The target was a DUF4242 domain-containing protein from Actinomycetes.

Target sequence: MPRMVITHDVVEIERWLKGKDERAAALGAVGSDVTDFVAADGSTRIAVSATIHDRAALQALIDAPPPEVLAQMESHGVVPPLTVYVEQ

Starting antibody Fv, with heavy (HC) and light (LC) chains each numbered sequentially: VH: EVQLVQSGAEVKKPGASVKVSCKASGYTRTIGAIHWVRQAPGQGLEWIGGISAGWGMAFYRRKFQGRVTMTADTSTSTVYMELSSLRSEDTAVYYCARRNLPIEYPLDYWGQGTLVTVSS VL: DVQVTQSPSSLSASVGDRVTITCRSSQSVEDSKGNKYLSWYLHKPGKAPQLLIYEASNLFSGVPDRFSGSGSGTDFTLTISSLQPEDFATYYCQQESLLYYTFGQGTKVEIK

All structures and binding outcomes described here were computed, and none was measured experimentally.

Predicted binding after HC p.Ala33Asn was essentially unchanged. In CDR-H1, HC Ala33 had rested against target Asp63 and shared a backbone hydrogen bond with it. Asparagine made a hydrogen bond of its own to that residue, apparently an even exchange. The starting design remained the baseline.

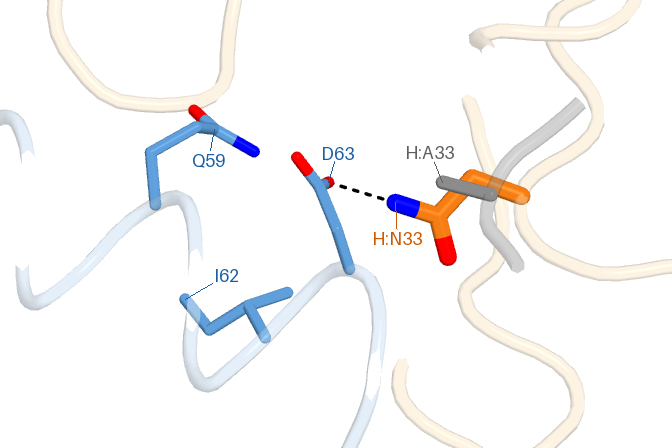
HC p.Ala33Asn with target Gln59, Ile62 and Asp63; the old side chain is gray, the new one orange and the target residues blue. Throughout, dashed lines are the polar contacts of just the one model drawn; a bond that most other predictions lack is treated as absent in the text.

With HC p.Ala33Ile, HC p.Gly54Thr and LC p.Ser97Asp, the modelled hold on the target was firmer. HC Thr54 in CDR-H2 settled against target Pro65 and Leu70, which glycine had only grazed, and LC Asp97 in CDR-L3 formed a salt bridge with target Arg55. HC Ile33 made only marginal contacts, and HC Ser52 lost its hydrogen bond to the target Ile62 backbone. Covering more nonpolar surface plausibly helped, though no replacement was isolated. This variant became the baseline.

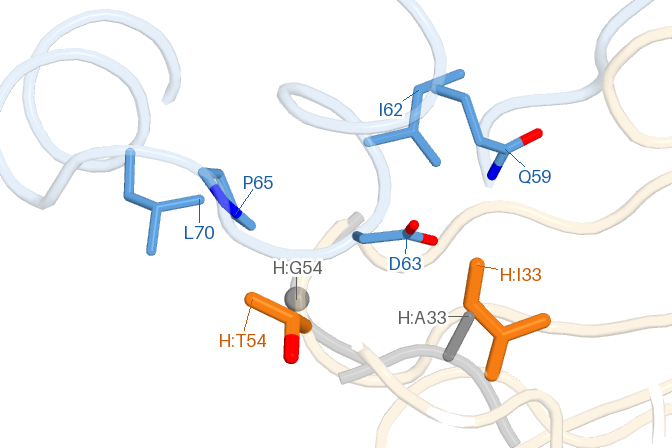
HC p.Gly54Thr and HC p.Ala33Ile with target Gln59, Ile62, Asp63, Pro65 and Leu70.

HC p.Ile103Pro appeared inconsequential for predicted binding. This CDR-H3 isoleucine had touched target Ala56 and Ala60 in the starting design but had no persistent contact in the baseline. Proline made none either and was not kept.

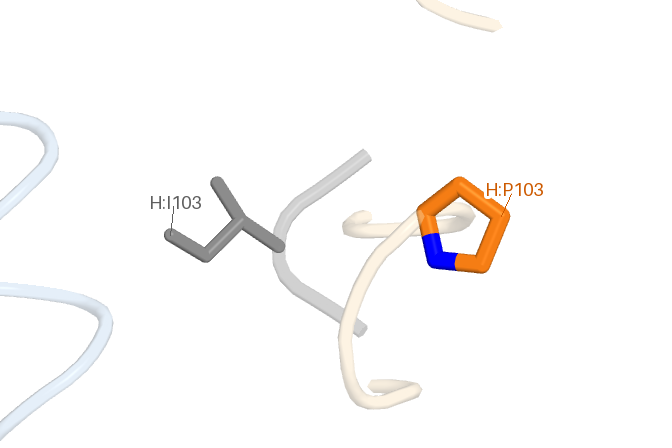
HC p.Ile103Pro, with the old binder laid onto the new pose and no target residue close enough to draw.

The variant combining HC p.Arg99Tyr, HC p.Ile103Arg and LC p.Asp31Met lost heavily on predicted affinity. HC Arg99 in CDR-H3 had lain against target Gln59 and formed a salt bridge with target Asp63, whereas HC Ile103 and LC Asp31 had little or no contact. Losing that charge pair was a likely cause, but the variant could not be placed reliably on the target, leaving its contacts unknown.

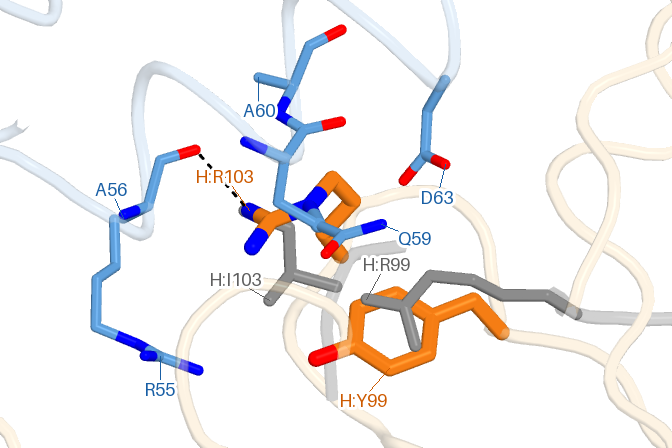
HC p.Arg99Tyr and HC p.Ile103Arg with target Arg55, Ala56, Gln59, Ala60 and Asp63.

The computed change in binding for HC p.Ala58Glu with LC p.Leu99Tyr was negligible. HC Ala58 had made backbone hydrogen bonds to target strand residues Leu82 and Val84, which glutamate did not retain. In CDR-L3, tyrosine kept leucine's contact with target Ile62, gave up target Val84, and hydrogen-bonded to target Asp63 and the target Gln59 backbone. Gains may have offset losses, and the baseline stood.

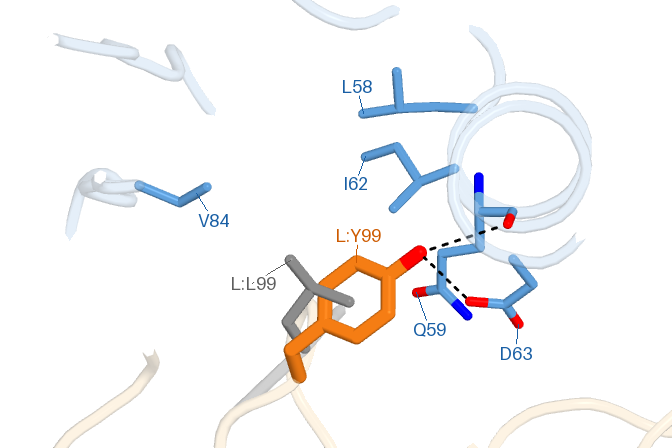
LC p.Leu99Tyr with target Leu58, Gln59, Ile62, Asp63 and Val84.

Relative to the baseline, LC p.Tyr100Val made the predicted interaction neither stronger nor weaker. The CDR-L3 tyrosine had hydrogen-bonded to the target Val84 backbone and leaned on target Val86. The shorter valine held neither contact, suggesting that both were dispensable. It was not adopted.

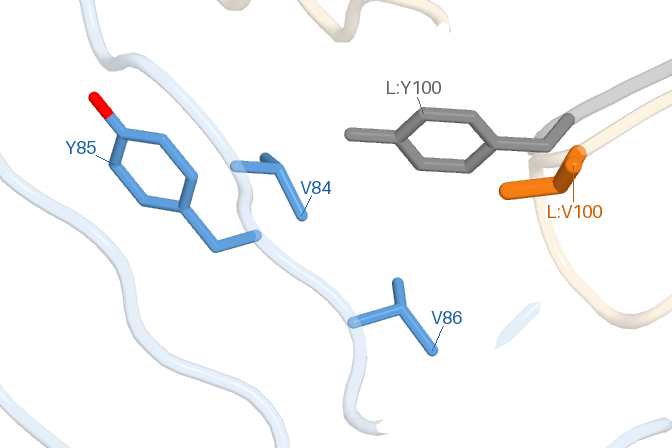
LC p.Tyr100Val with target Val84, Tyr85 and Val86.

After LC p.Leu99Val and LC p.Tyr100Leu, expected binding was about the same. LC Val99 still reached target Ile62 but no longer target Val84, and LC Leu100 had no stable partner. New packing of LC Asp31 on target Arg55 and LC Leu98 on target Ile62 may have compensated. The baseline was retained.

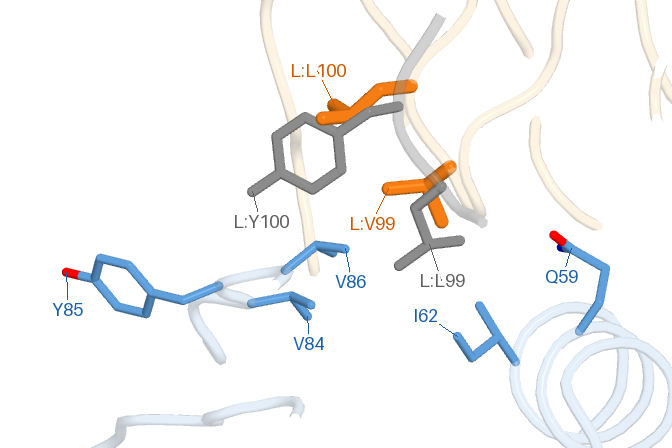
LC p.Leu99Val and LC p.Tyr100Leu with target Gln59, Ile62, Val84, Tyr85 and Val86.

The variant carrying HC p.Thr54Gly, HC p.Ile103Val and LC p.Asp97Ser had a looser predicted hold than the baseline. The two reversions gave up close packing on target Pro65 and Leu70 and the salt bridge to target Arg55, while HC Ala58 lost its backbone bond to target Leu82. HC Val103 gained contacts with target Gln59 and Ala60, apparently too little to make up the difference.

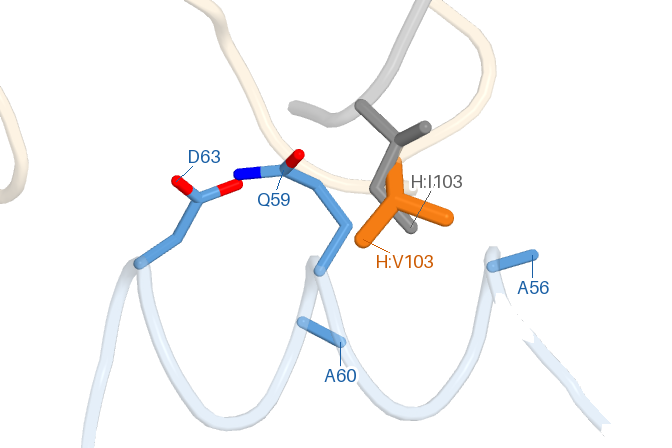
HC p.Ile103Val with target Ala56, Gln59, Ala60 and Asp63.

Together, HC p.Ser52Thr, HC p.Leu101Val and LC p.Tyr100Asp appeared neutral for modelled binding. HC Thr52, with its extra methyl group, packed against target Ile62, and HC Val101 touched target Ala64 as well as Asp63. LC Asp100 lost the tyrosine's strand contacts, HC Thr54 slipped off target Pro65, and HC Trp55 exchanged target Leu61 and Val69 for Leu70. None of the three was carried forward.

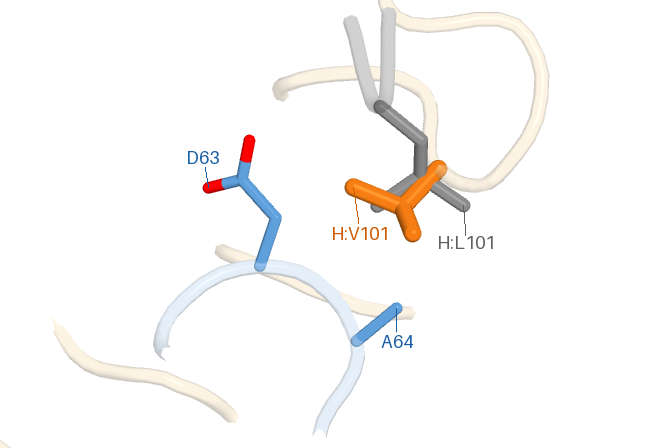
HC p.Leu101Val with target Asp63 and Ala64.

Against the baseline, the variant with HC p.Trp55Tyr, LC p.Lys33Tyr and LC p.Asp97Trp lost on predicted affinity. HC Trp55 in CDR-H2 had covered a hydrophobic patch of target Leu61, Ile62, Pro65, Val69 and Met73. The smaller tyrosine gained target Leu82 but stopped packing on target Leu61 and Val69. LC Tyr33 and LC Trp97 offered packing in place of salt bridges to target Asp54 and Arg55, respectively. Poorer coverage of the patch, the lost charge pairs or both could have been responsible.

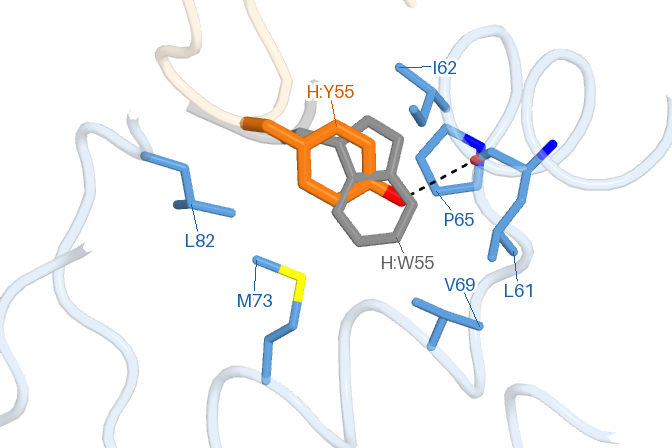
HC p.Trp55Tyr with target Leu61, Ile62, Pro65, Val69, Met73 and Leu82.

For LC p.Asp97Thr, computed binding showed no real change, and the baseline stayed. Threonine only brushed target Arg55, so the salt bridge was gone, as was the backbone bond from HC Ala58 to target Leu82. Neither seemed essential, which pointed indirectly to HC Thr54 as the more important loss in the earlier double reversion.

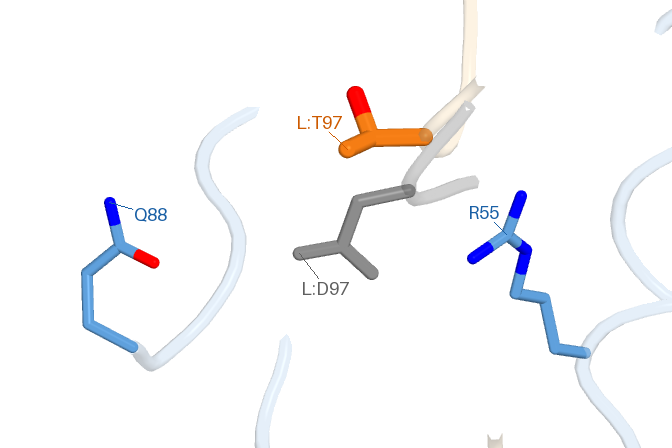
LC p.Asp97Thr with target Arg55 and Gln88.

HC p.Met57Tyr made the predicted interaction far weaker. The CDR-H2 methionine had lain across target Leu82 and Val84, while its neighbours HC Gly56 and Ala58 hydrogen-bonded to that strand's backbone. No dependable bound arrangement emerged with tyrosine. A rigid, bulky ring may not have fitted where the two backbones ran so close.

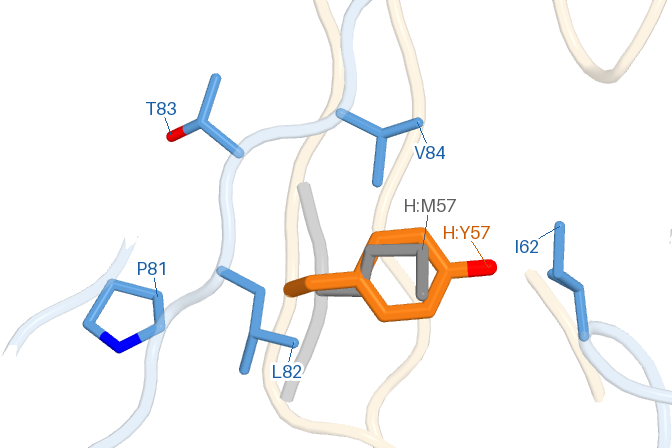
HC p.Met57Tyr with target Ile62, Pro81, Leu82, Thr83 and Val84.

Predicted binding after HC p.Met57Glu was sharply reduced. Again, the complex was too uncertain for contacts to be assigned. Glutamate has roughly methionine's reach but would have put a charge against nonpolar target Leu82 and Val84. Taken with the tyrosine result, this suggested a need for both flexibility and hydrophobicity, and HC Met57 stayed.

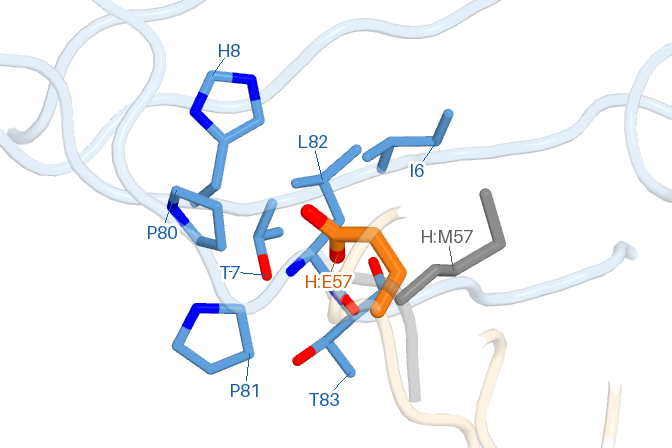
HC p.Met57Glu laid onto the earlier design's pose, with target Ile6, Thr7, His8, Pro80, Pro81, Leu82 and Thr83.

With HC p.Phe59Gln, the modelled hold was neither firmer nor looser. Both side chains only skimmed target Val84 from CDR-H2. Elsewhere, LC Gln27 gained a hydrogen bond to target Gln88, while LC Leu98 and Leu99 lost some packing. The baseline kept its phenylalanine.

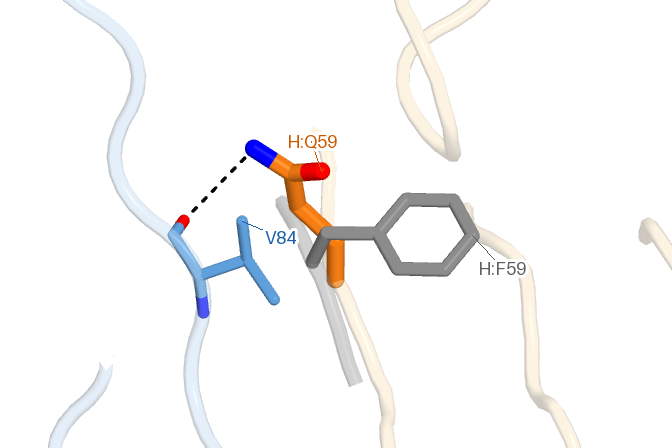
HC p.Phe59Gln with target Val84.

HC p.Leu101Tyr appeared beneficial to predicted binding. The CDR-H3 leucine had contacted only target Asp63, whereas tyrosine spread over target Ala60, Asp63 and Ala64. A broad ring probably suited the shallow surface left by the small alanines at the helix end. The gain came even though HC Glu104 now sat near the like-charged target Asp63. This variant became the baseline.

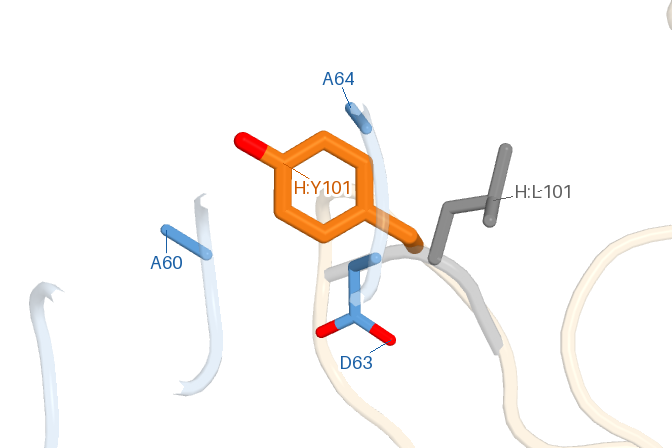
HC p.Leu101Tyr with target Ala60, Asp63 and Ala64.

The variant pairing LC p.Tyr37Asp with LC p.Tyr100Leu won on predicted affinity. LC Asp37 in CDR-L1 gave up tyrosine's contact with target Arg55, and LC Leu100 kept the packing on target Val86 without the hydrogen bond to target Val84. HC Met57 gained target Ile62, HC Phe59 gained target Val84 and LC Asp1 bonded to target Gln88. Losses included the LC Lys33 salt bridge to target Asp54 and the HC Tyr101 contact with target Ala60. These mixed shifts did not clearly explain the gain, and both replacements entered the baseline together.

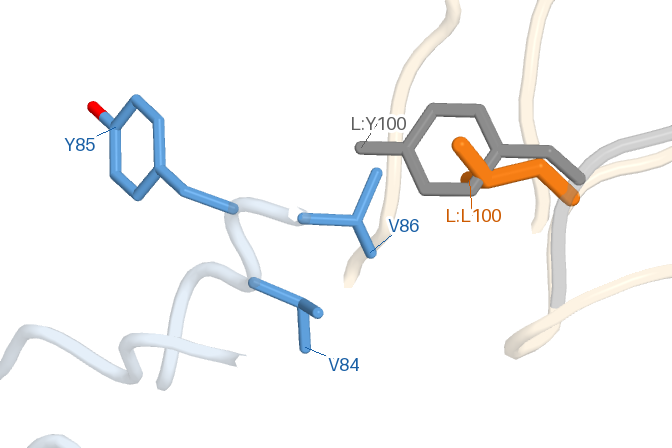
LC p.Tyr100Leu with target Val84, Tyr85 and Val86.

The computed change in binding for HC p.Thr54Tyr, HC p.Arg99Ser and HC p.Tyr101Val was a large decrease. The replaced residues had covered target Pro65 and Leu70, paired with target Asp63, and packed on target Asp63 and Ala64, respectively. No trustworthy complex was obtained, so the loss could not be apportioned, although it echoed the earlier variant lacking HC Arg99.

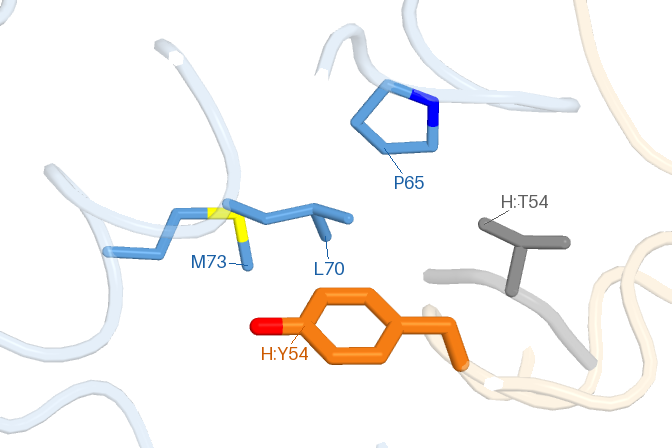
HC p.Thr54Tyr with target Pro65, Leu70 and Met73.

Relative to the baseline, HC p.Thr54Gly, LC p.Asp31Glu and LC p.Glu96Arg made the predicted interaction much weaker. Glycine again scarcely reached target Pro65 and Leu70, and LC Glu31 lost aspartate's contact with target Ala56. LC Arg96, like the glutamate before it, only grazed target Gln59, though the charge reversal may have been unfavourable on a face that included target Arg55. The contacts did not fully account for so large a drop.

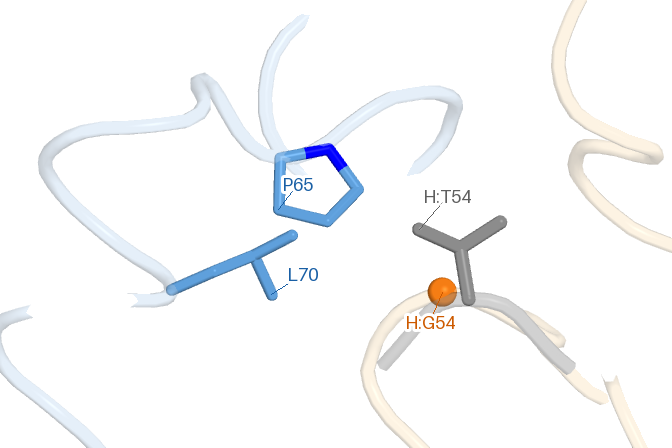
HC p.Thr54Gly with target Pro65 and Leu70.

The best design overall carried HC p.Ala33Ile, p.Gly54Thr and p.Leu101Tyr with LC p.Tyr37Asp, p.Ser97Asp and p.Tyr100Leu. It was predicted to bind far better than the starting design, and its interface was modelled with confidence.

Final sequence: VH: EVQLVQSGAEVKKPGASVKVSCKASGYTRTIGIIHWVRQAPGQGLEWIGGISATWGMAFYRRKFQGRVTMTADTSTSTVYMELSSLRSEDTAVYYCARRNYPIEYPLDYWGQGTLVTVSS VL: DVQVTQSPSSLSASVGDRVTITCRSSQSVEDSKGNKDLSWYLHKPGKAPQLLIYEASNLFSGVPDRFSGSGSGTDFTLTISSLQPEDFATYYCQQEDLLLYTFGQGTKVEIK

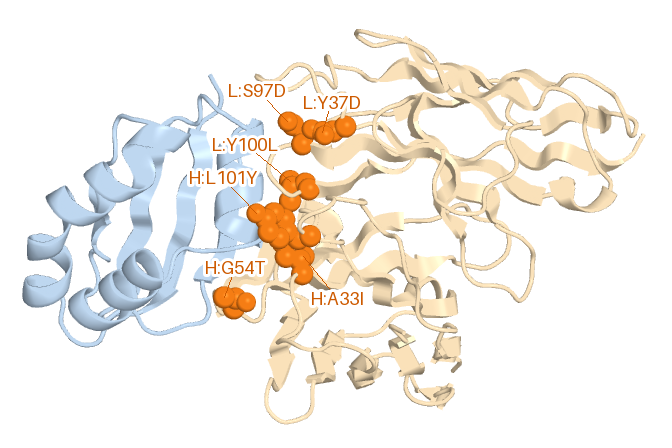
The whole final complex, with the target pale blue, the binder pale orange and side chains that differ from the start as orange spheres.

The predictions favoured a binder that covered the target's hydrophobic surface between the Ile62 helix and the Leu82 to Val84 strand with CDR-H2. The clearest preference was for a flexible, nonpolar side chain at HC position 57, where replacing methionine with either tyrosine or glutamate was enough to cause a large predicted loss. HC Gly56 and Ala58 paired with the strand backbone on either side. A large aromatic at HC Trp55 and a compact side chain at HC Thr54, against target Pro65 and Leu70, also seemed preferred, though that evidence came from combined replacements.

Around target Asp63, the predictions favoured a positive partner, HC Arg99, beside a broad ring, HC Tyr101, the only replacement to improve predicted binding on its own. The light chain was more permissive. LC Leu98, Leu99 and Leu100 supplied nonpolar packing, but LC positions 99 and 100 accepted varied side chains, and the LC Asp97 salt bridge to target Arg55 appeared optional. HC positions 33, 59 and 103 also tolerated single replacements. The changes to avoid were a ring or a negative charge at HC position 57 and, less certainly, removal of HC Arg99, glycine at HC position 54, a smaller ring at HC position 55 and a charge reversal at LC Glu96.